The target is an SRPBCC family protein from Paracoccaceae.

Target sequence: MRIETTRDFQRPRARVLAAFRDPGRFSEVMQKFGIASRLAHTQPVPRWDCAVTWRNEPRQFTARLEEVTENEAMHLDVASTLASAGIALDFYDLPDGGCRVIARADVTAHTMMAKLALQSLRLVRGKAEGQLNRMIHAFGRPKV

Starting binder sequence: SKKFNFFFFFVNRIAEIAEIYKETAKEQGKEEELLKNPKKFLKDKEVIKKILKFFEKDDKELLD

Co-folded model of the target and the binder:
């Protein structure tokens, strides 16, 4: 399943990139959404072990963030036992001095039931795109 | 409290939809059929109804 969203910032591309590079921003975003996270290591790239409890069941996933093209592109990998997502992030200058971020997520199921569930997510594709957009906004916004 | 983001979407929503399929098949006495021919259940009206109702509840939580 592929989803795409675009988020524009009223900040220069260098500032938006700096926000995405900050490991503290990942923890801040996860905490905002009630997800426990732990930075597992920073080499070769930052990696987090994440958990959330829902209906008294722990759900676990890992995330890694790699800058794949210096100052231009990042890749965020999210993995769980049921499914994984690869999120390509491209950063562009806007003529007004802002920054455009284009996020493209490709979701892969690892089990038969996850594959079936993923096909059902087409009923709510717009919600998935909206959630990706909100995440990108949370990563790229200025620090207060 | 806003509890929805893209990571929460994968960890919980895929698992919840998978449980909806299992629950519905159990209610219909079709658990073995779900294992043998899962695609048959994609068009099941009770599954679709439960999935859509589940995501309506999420929209309410987002508005808080």
């Amino acid at each position: 399943m592929r989803i795409e969203t675009t988020r524009d910032f009223q900040r220069p591309r260098a500032r938006v990139l700096a926000a995405f590079r900050d490991p503290g921003r990942f923890s801040e975003v996860m905490q905002k959404f009630g997800i426990a996270s732990r930075l597992a290591h920073t080499q070769p790239v930052p990696r987090w072990d994440c958990a959330v409890t829902w209906r008294n069941e722990p759900r676990q996933f890992t995330a890694r963030l790699e800058e794949v093209t210096e100052n231009e592109a990042m890749h965020l990998d999210v993995a769980s036992t049921l499914a994984s997502a690869g999120i390509a992030l491209d950063f562009y200058d806007l003529p007004d001095g802002g920054c455009r971020v284009i996020a493209r997520a490709d979701v892969t199921a690892h089990t038969m039931m996850a594959k079936l569930a993923l096909q059902s997510l087409r009923l709510v594709r717009g919600k998935a795109e909206g959630q990706l957009n909100r995440m990108i906004h949370a990563f790229g916004r200025p620090k207060v | 409290s806003k509890k929805f983001n893209f990571f929460f979407f994968f960890v919980n929503r895929i698992a919840e939809i998978a449980e909806i399929y299992k629950e519905t098949a159990k209610e219909q006495g079709k658990e073995e059929e779900l294992l043998k021919n899962p695609k048959k259940f994609l068009k099941d009206k009770e599954v679709i109804k439960k999935i859509l109702k589940f995501f309506e509840k999420d929209d309410k939580e987002l508005l808080d």

All structures and binding effects described here are computed predictions, not experimental measurements.

## Candidate 1: p.Phe4Tyr

Q: What does p.Phe4Tyr do in the binder's opening loop?

A: Predicted binding is essentially unchanged. Phe4 only grazes target Phe33, Gln131 and Arg134. Tyrosine, with its added hydroxyl, settles against Arg134, but to no clear benefit, so the starting design remains the parent.

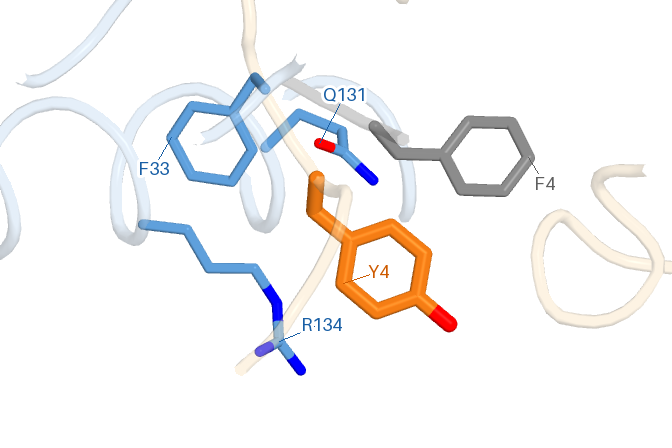
The p.Phe4Tyr site, with the old side chain in gray, the new one in orange, and target Phe33, Gln131 and Arg134 in blue. Only one of the repeated predictions is pictured each time, with dashes for its possible hydrogen bonds; a bond that most other predictions lack is treated as absent in the text.

## Candidate 2: p.Ala18Tyr

Q: How does p.Ala18Tyr fare in the binder's first helix?

A: It ranks worse and is dropped. Both side chains touch target Met113, but with tyrosine the binder shifts, and its Phe6, Phe8 and Phe9 lose contact with target Met135, Trp54 and Gln131, respectively. The ring may be too bulky for this spot.

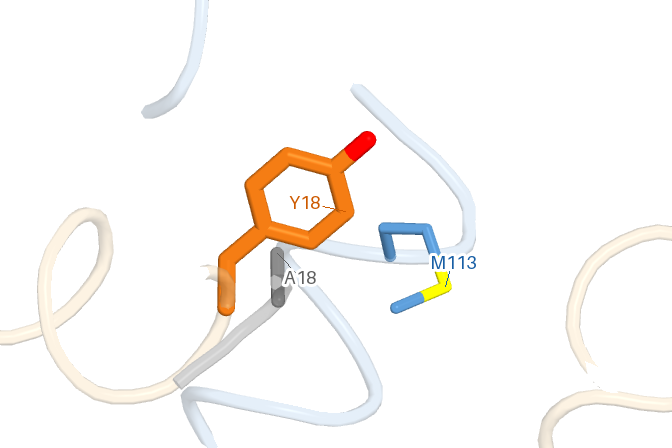
The p.Ala18Tyr mutation beside target Met113.

## Candidate 3: p.Lys22Glu and p.Phe55Trp

Q: What happens when p.Lys22Glu in helix 1 joins p.Phe55Trp in helix 4?

A: Predicted binding is reduced, and neither is kept. Glu22 only brushes target Met113, where lysine rested, while Trp55 retains target Leu121, Val124 and Lys127. Binder Glu16 loses its salt bridge to target Arg55, and binder Glu19 gains one to target Arg59. Neither mutation can be blamed separately.

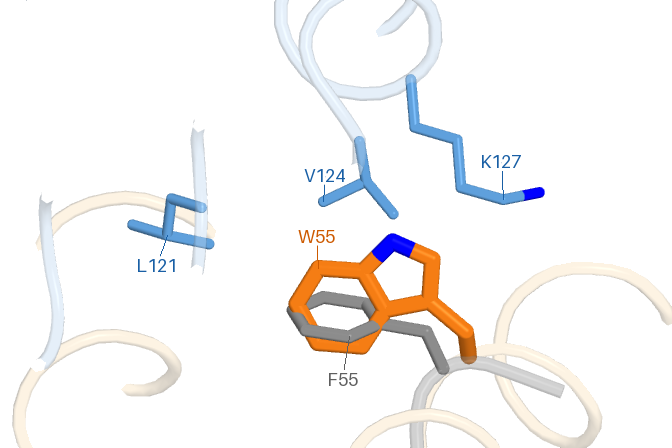
The p.Phe55Trp mutation with target Leu121, Val124 and Lys127.

## Candidate 4: p.Glu16Gln

Q: What comes of removing a charge from helix 1 with p.Glu16Gln?

A: The candidate ranks about level with the parent, which stays. Glutamine still lies against target Trp54 but gives up the packing and salt bridge with target Arg55, suggesting that this charge pair adds little here.

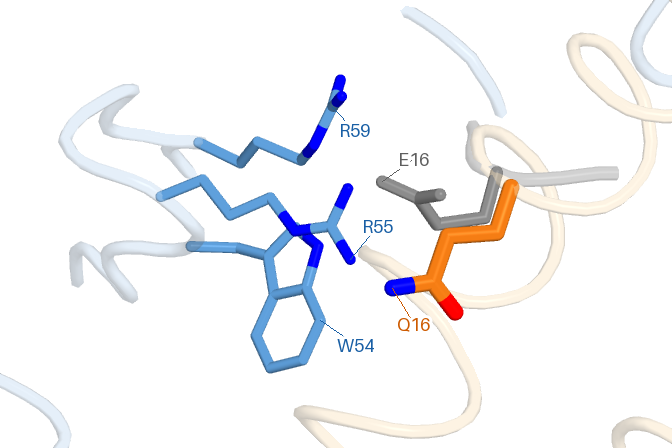
The p.Glu16Gln mutation near target Trp54, Arg55 and Arg59.

## Candidate 5: p.Phe4Ile

Q: How does the opening loop respond to p.Phe4Ile?

A: Predicted binding stays about the same, and Phe4 is retained. Like the ring it replaces, the branched chain merely skims target Phe33, Gln131 and Arg134. With tyrosine also neutral, this position seems tolerant.

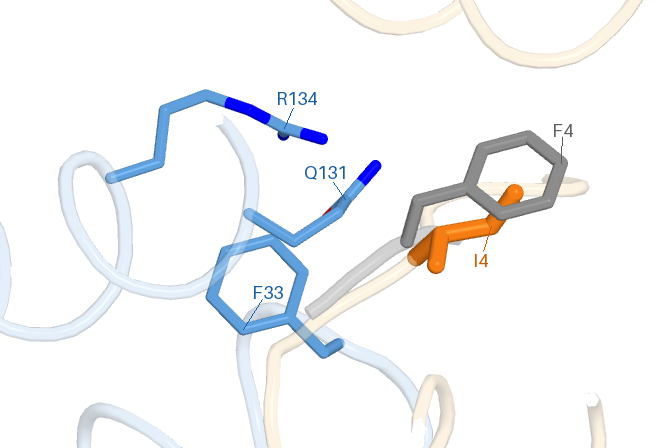
The p.Phe4Ile mutation with target Phe33, Gln131 and Arg134.

## Candidate 6: p.Asn12Arg

Q: What is the effect of a long, positive side chain in helix 1, p.Asn12Arg?

A: Predicted binding is reduced, so Asn12 stays. Either residue sits against target Trp54. With arginine, binder Phe8 loses that tryptophan and binder Phe6 loses target Met135, which may outweigh the contacts gained farther along the helix.

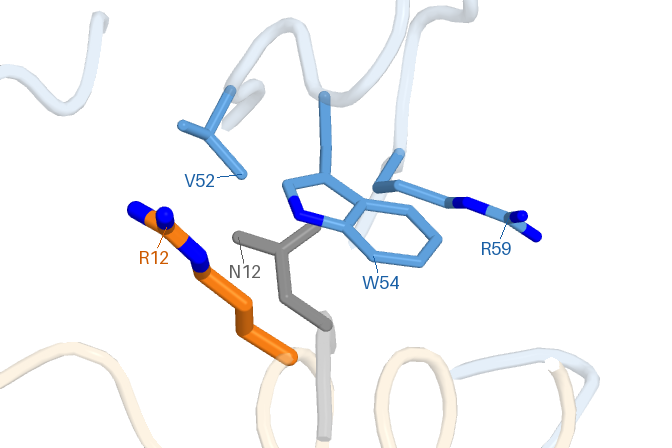
The p.Asn12Arg mutation near target Val52, Trp54 and Arg59.

## Candidate 7: p.Phe10Leu and p.Glu16Asp

Q: How do two smaller side chains in helix 1, p.Phe10Leu and p.Glu16Asp, compare with the parent?

A: The pair ranks better and becomes the new parent. Leu10 keeps target Val107 and trades target Ala85 for Val78. Asp16 preserves the salt bridge to target Arg55 and hydrogen-bonds to target Trp54 instead of packing against it. Leucine may suit the valines, or the shorter acid may be better placed, but their contributions cannot be separated.

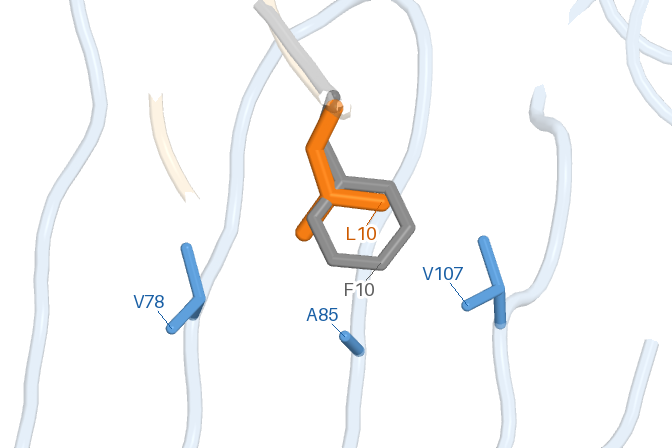
The p.Phe10Leu mutation among target Val78, Ala85 and Val107.

## Candidate 8: p.Arg13Tyr

Q: What does swapping a charge for a ring, p.Arg13Tyr, do in helix 1?

A: It leaves predicted binding about unchanged and is not kept. Arg13 hardly reaches target Trp54, whereas tyrosine leans on target Leu121 and Lys127. Binder Phe6 meanwhile loses target Ala105, possibly offsetting the gain.

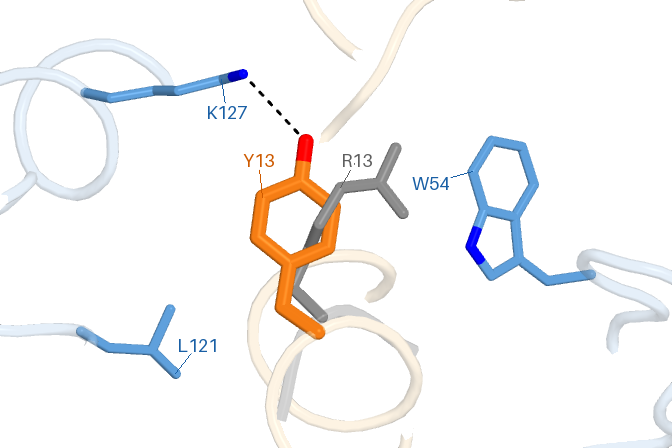
The p.Arg13Tyr mutation with target Trp54, Leu121 and Lys127.

## Candidate 9: p.Tyr21Lys

Q: Farther along helix 1, what does p.Tyr21Lys do?

A: Predicted binding is sharply reduced, and the parent stands. Tyr21 lies against target Met113 and Leu116 and hydrogen-bonds to target Ser120. Lysine offers neither the ring nor the hydroxyl, a plausible cause, although its complex is too uncertain for new contacts to be assigned.

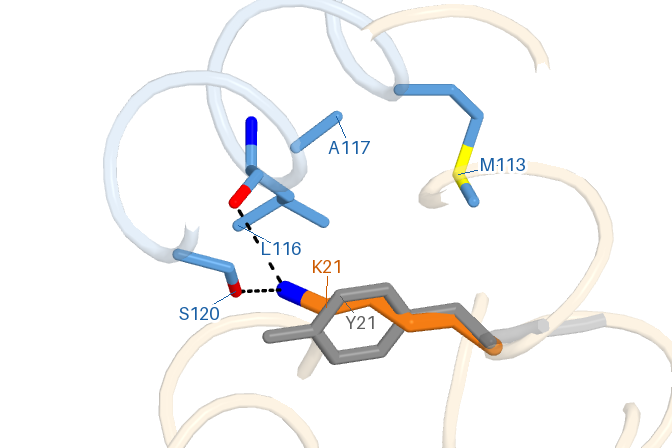
The p.Tyr21Lys site with target Met113, Leu116, Ala117 and Ser120.

## Candidate 10: p.Phe9Trp

Q: How does a larger ring in helix 1, p.Phe9Trp, fare?

A: Predicted binding is improved, and Trp9 is carried forward. It keeps target Ala128 and Gln131 and exchanges target Leu121 for Lys127. Binder Phe7 also gains target Ala79, Ser80 and Ala83, though binder Asp16 loses its hydrogen bond. The broader indole may cover the target helix better and adjust how its neighbors sit.

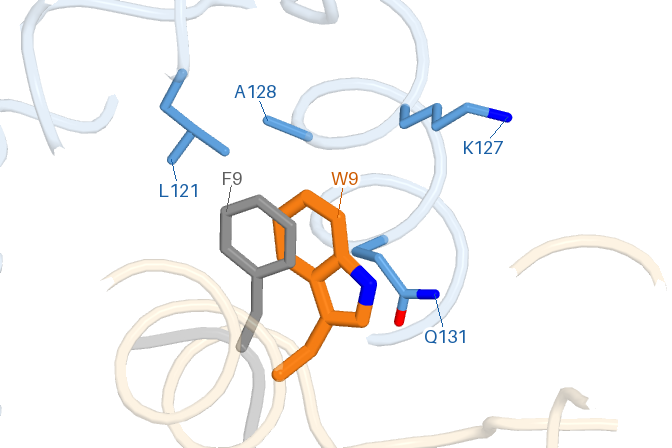
The p.Phe9Trp mutation beside target Leu121, Lys127, Ala128 and Gln131.

## Candidate 11: p.Asn5Phe

Q: What follows from p.Asn5Phe in the opening loop?

A: The candidate ranks better and takes over as parent. Asn5 rests only on target Phe33, while phenylalanine also reaches target Met30, Ile35, Phe61 and Met135. These partners are all nonpolar, so a hydrophobic ring probably fills the space among them better than a small polar amide.

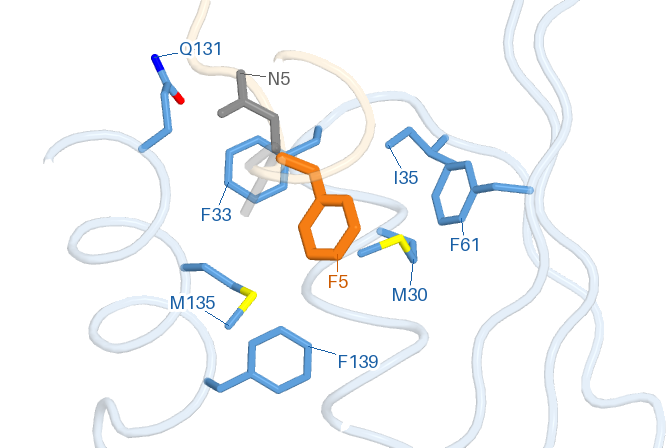
The p.Asn5Phe mutation amid target Met30, Phe33, Ile35, Phe61 and Met135.

## Candidate 12: p.Leu34Ala

Q: In helix 2, what is the effect of p.Leu34Ala?

A: It ranks far worse and is discarded. Leu34 touches target Met113, but alanine makes no lasting target contact, and binder Pro38 loses target Met112. Leucine may both cover this hydrophobic patch and brace the adjoining part of the binder.

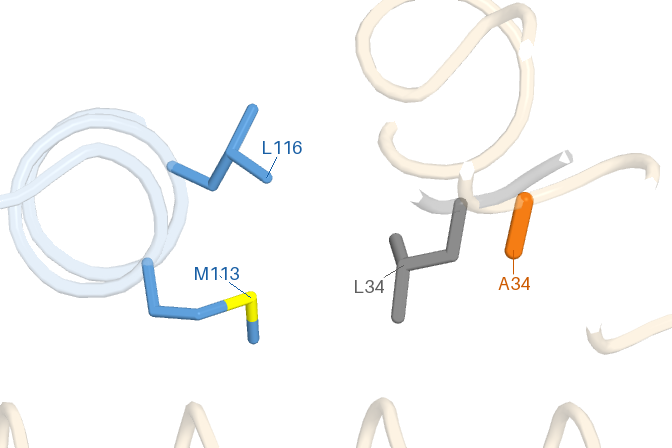
The p.Leu34Ala mutation near target Met113 and Leu116.

## Candidate 13: p.Trp9Phe and p.Leu34Phe

Q: What if p.Trp9Phe in helix 1 is combined with p.Leu34Phe in helix 2?

A: Predicted binding is greatly reduced, so the parent is retained. Phe34 reaches target Leu116 as well as Met113, but the binder repositions. Its residue 9 leaves target Lys127, Ala128 and Gln131 for a pocket including target Phe26, Met30 and Phe61, while binder Phe5 loses target Met30, Ile35 and Phe61. This rearrangement may explain the drop, which cannot be assigned to either mutation alone.

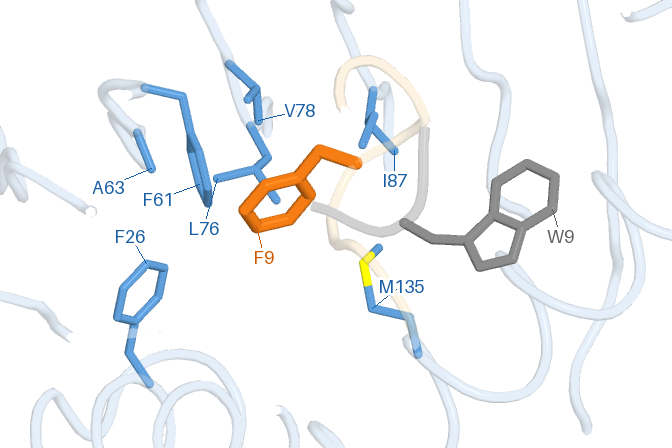
The p.Trp9Phe mutation, with the old binder overlaid on the new pose, near target Phe26, Phe61, Leu76, Val78, Ile87 and Met135.

## Candidate 14: p.Trp9Phe and p.Glu56Lys

Q: How does p.Trp9Phe fare alongside p.Glu56Lys in helix 4?

A: This pair ranks worse and is set aside. Phe9 meets the same target residues as Trp9, namely Lys127, Ala128 and Gln131, while binder Val11 loses target Leu82. Neither residue at position 56 holds a target contact. The result fits a preference for the larger ring, though the charge reversal could contribute.

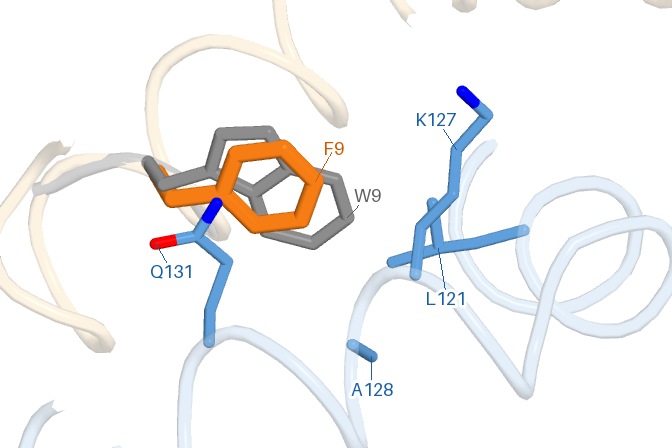
The p.Trp9Phe mutation with target Leu121, Lys127, Ala128 and Gln131.

## Candidate 15: p.Lys2Pro

Q: What does p.Lys2Pro do in the opening loop?

A: Predicted binding is roughly unchanged, and Lys2 stays. Lysine has no stable target partner, whereas proline nestles against target Ile35, Val52 and Trp54. Neighboring loop residues gain contacts too, while binder Asn12 loses target Trp54. The contacts alone do not explain the tie.

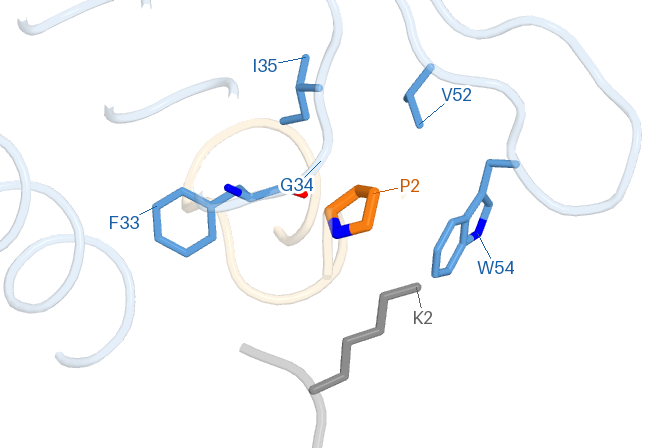
The p.Lys2Pro mutation, with the old binder overlaid on the new pose, near target Phe33, Ile35, Val52 and Trp54.

## Candidate 16: p.Asn12Arg

Q: How does p.Asn12Arg in helix 1 behave in the current parent?

A: It ranks about the same and is not adopted. Arginine keeps target Trp54 but lacks asparagine's hydrogen bond to target Arg59. New packing, such as binder Ile14 against target Leu82, may compensate. Since the same mutation ranks worse in candidate 6, its effect appears to depend on the surrounding sequence.

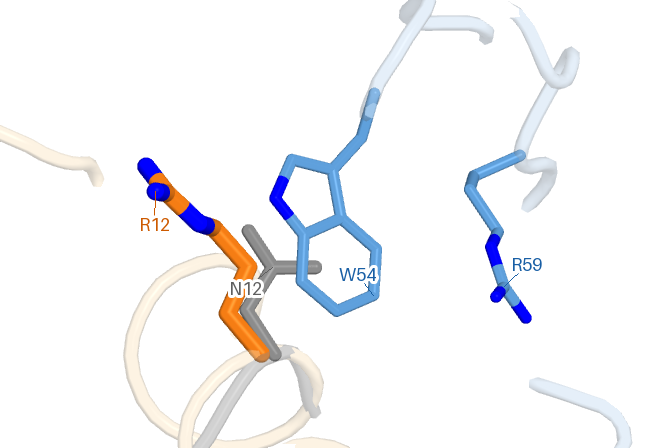
The p.Asn12Arg mutation beside target Trp54 and Arg59.

## What the predictions favor

The best design is candidate 11, carrying p.Asn5Phe, p.Phe9Trp, p.Phe10Leu and p.Glu16Asp. It ranks far better than the start, and its interface is predicted with confidence.

Final binder sequence: SKKFFFFFWLVNRIADIAEIYKETAKEQGKEEELLKNPKKFLKDKEVIKKILKFFEKDDKELLD

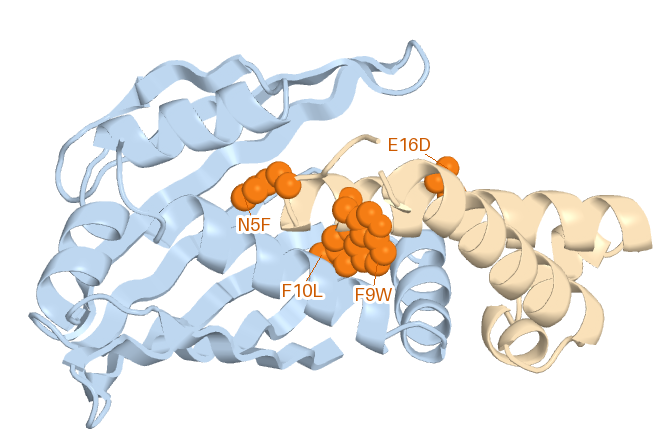
The whole final complex, with the target in pale blue, the binder in pale orange, and side chains that differ from the start as orange spheres.

The predictions favor an aromatic stretch where the binder's opening loop enters helix 1. Phe5 fills the patch around target Met30 and Phe61, and Trp9 covers target Lys127, Ala128 and Gln131; each improves predicted binding as a single mutation. Between them, Phe6, Phe7 and Phe8 pack extensively, though no candidate tests them. Leu10 and Asp16 are supported only as a pair.

Another anchor lies around target Met113 and Leu116. Here the predictions favor a small residue at binder position 18, tyrosine's ring and hydroxyl at 21, and leucine's hydrophobic reach at 34.

The changes to avoid are tyrosine at binder position 18, lysine at 21 and alanine at 34, while arginine at 12 is neutral at best. The substitutions tried at 2, 4 and 13 make little difference, so extra contacts alone do not ensure better predicted binding.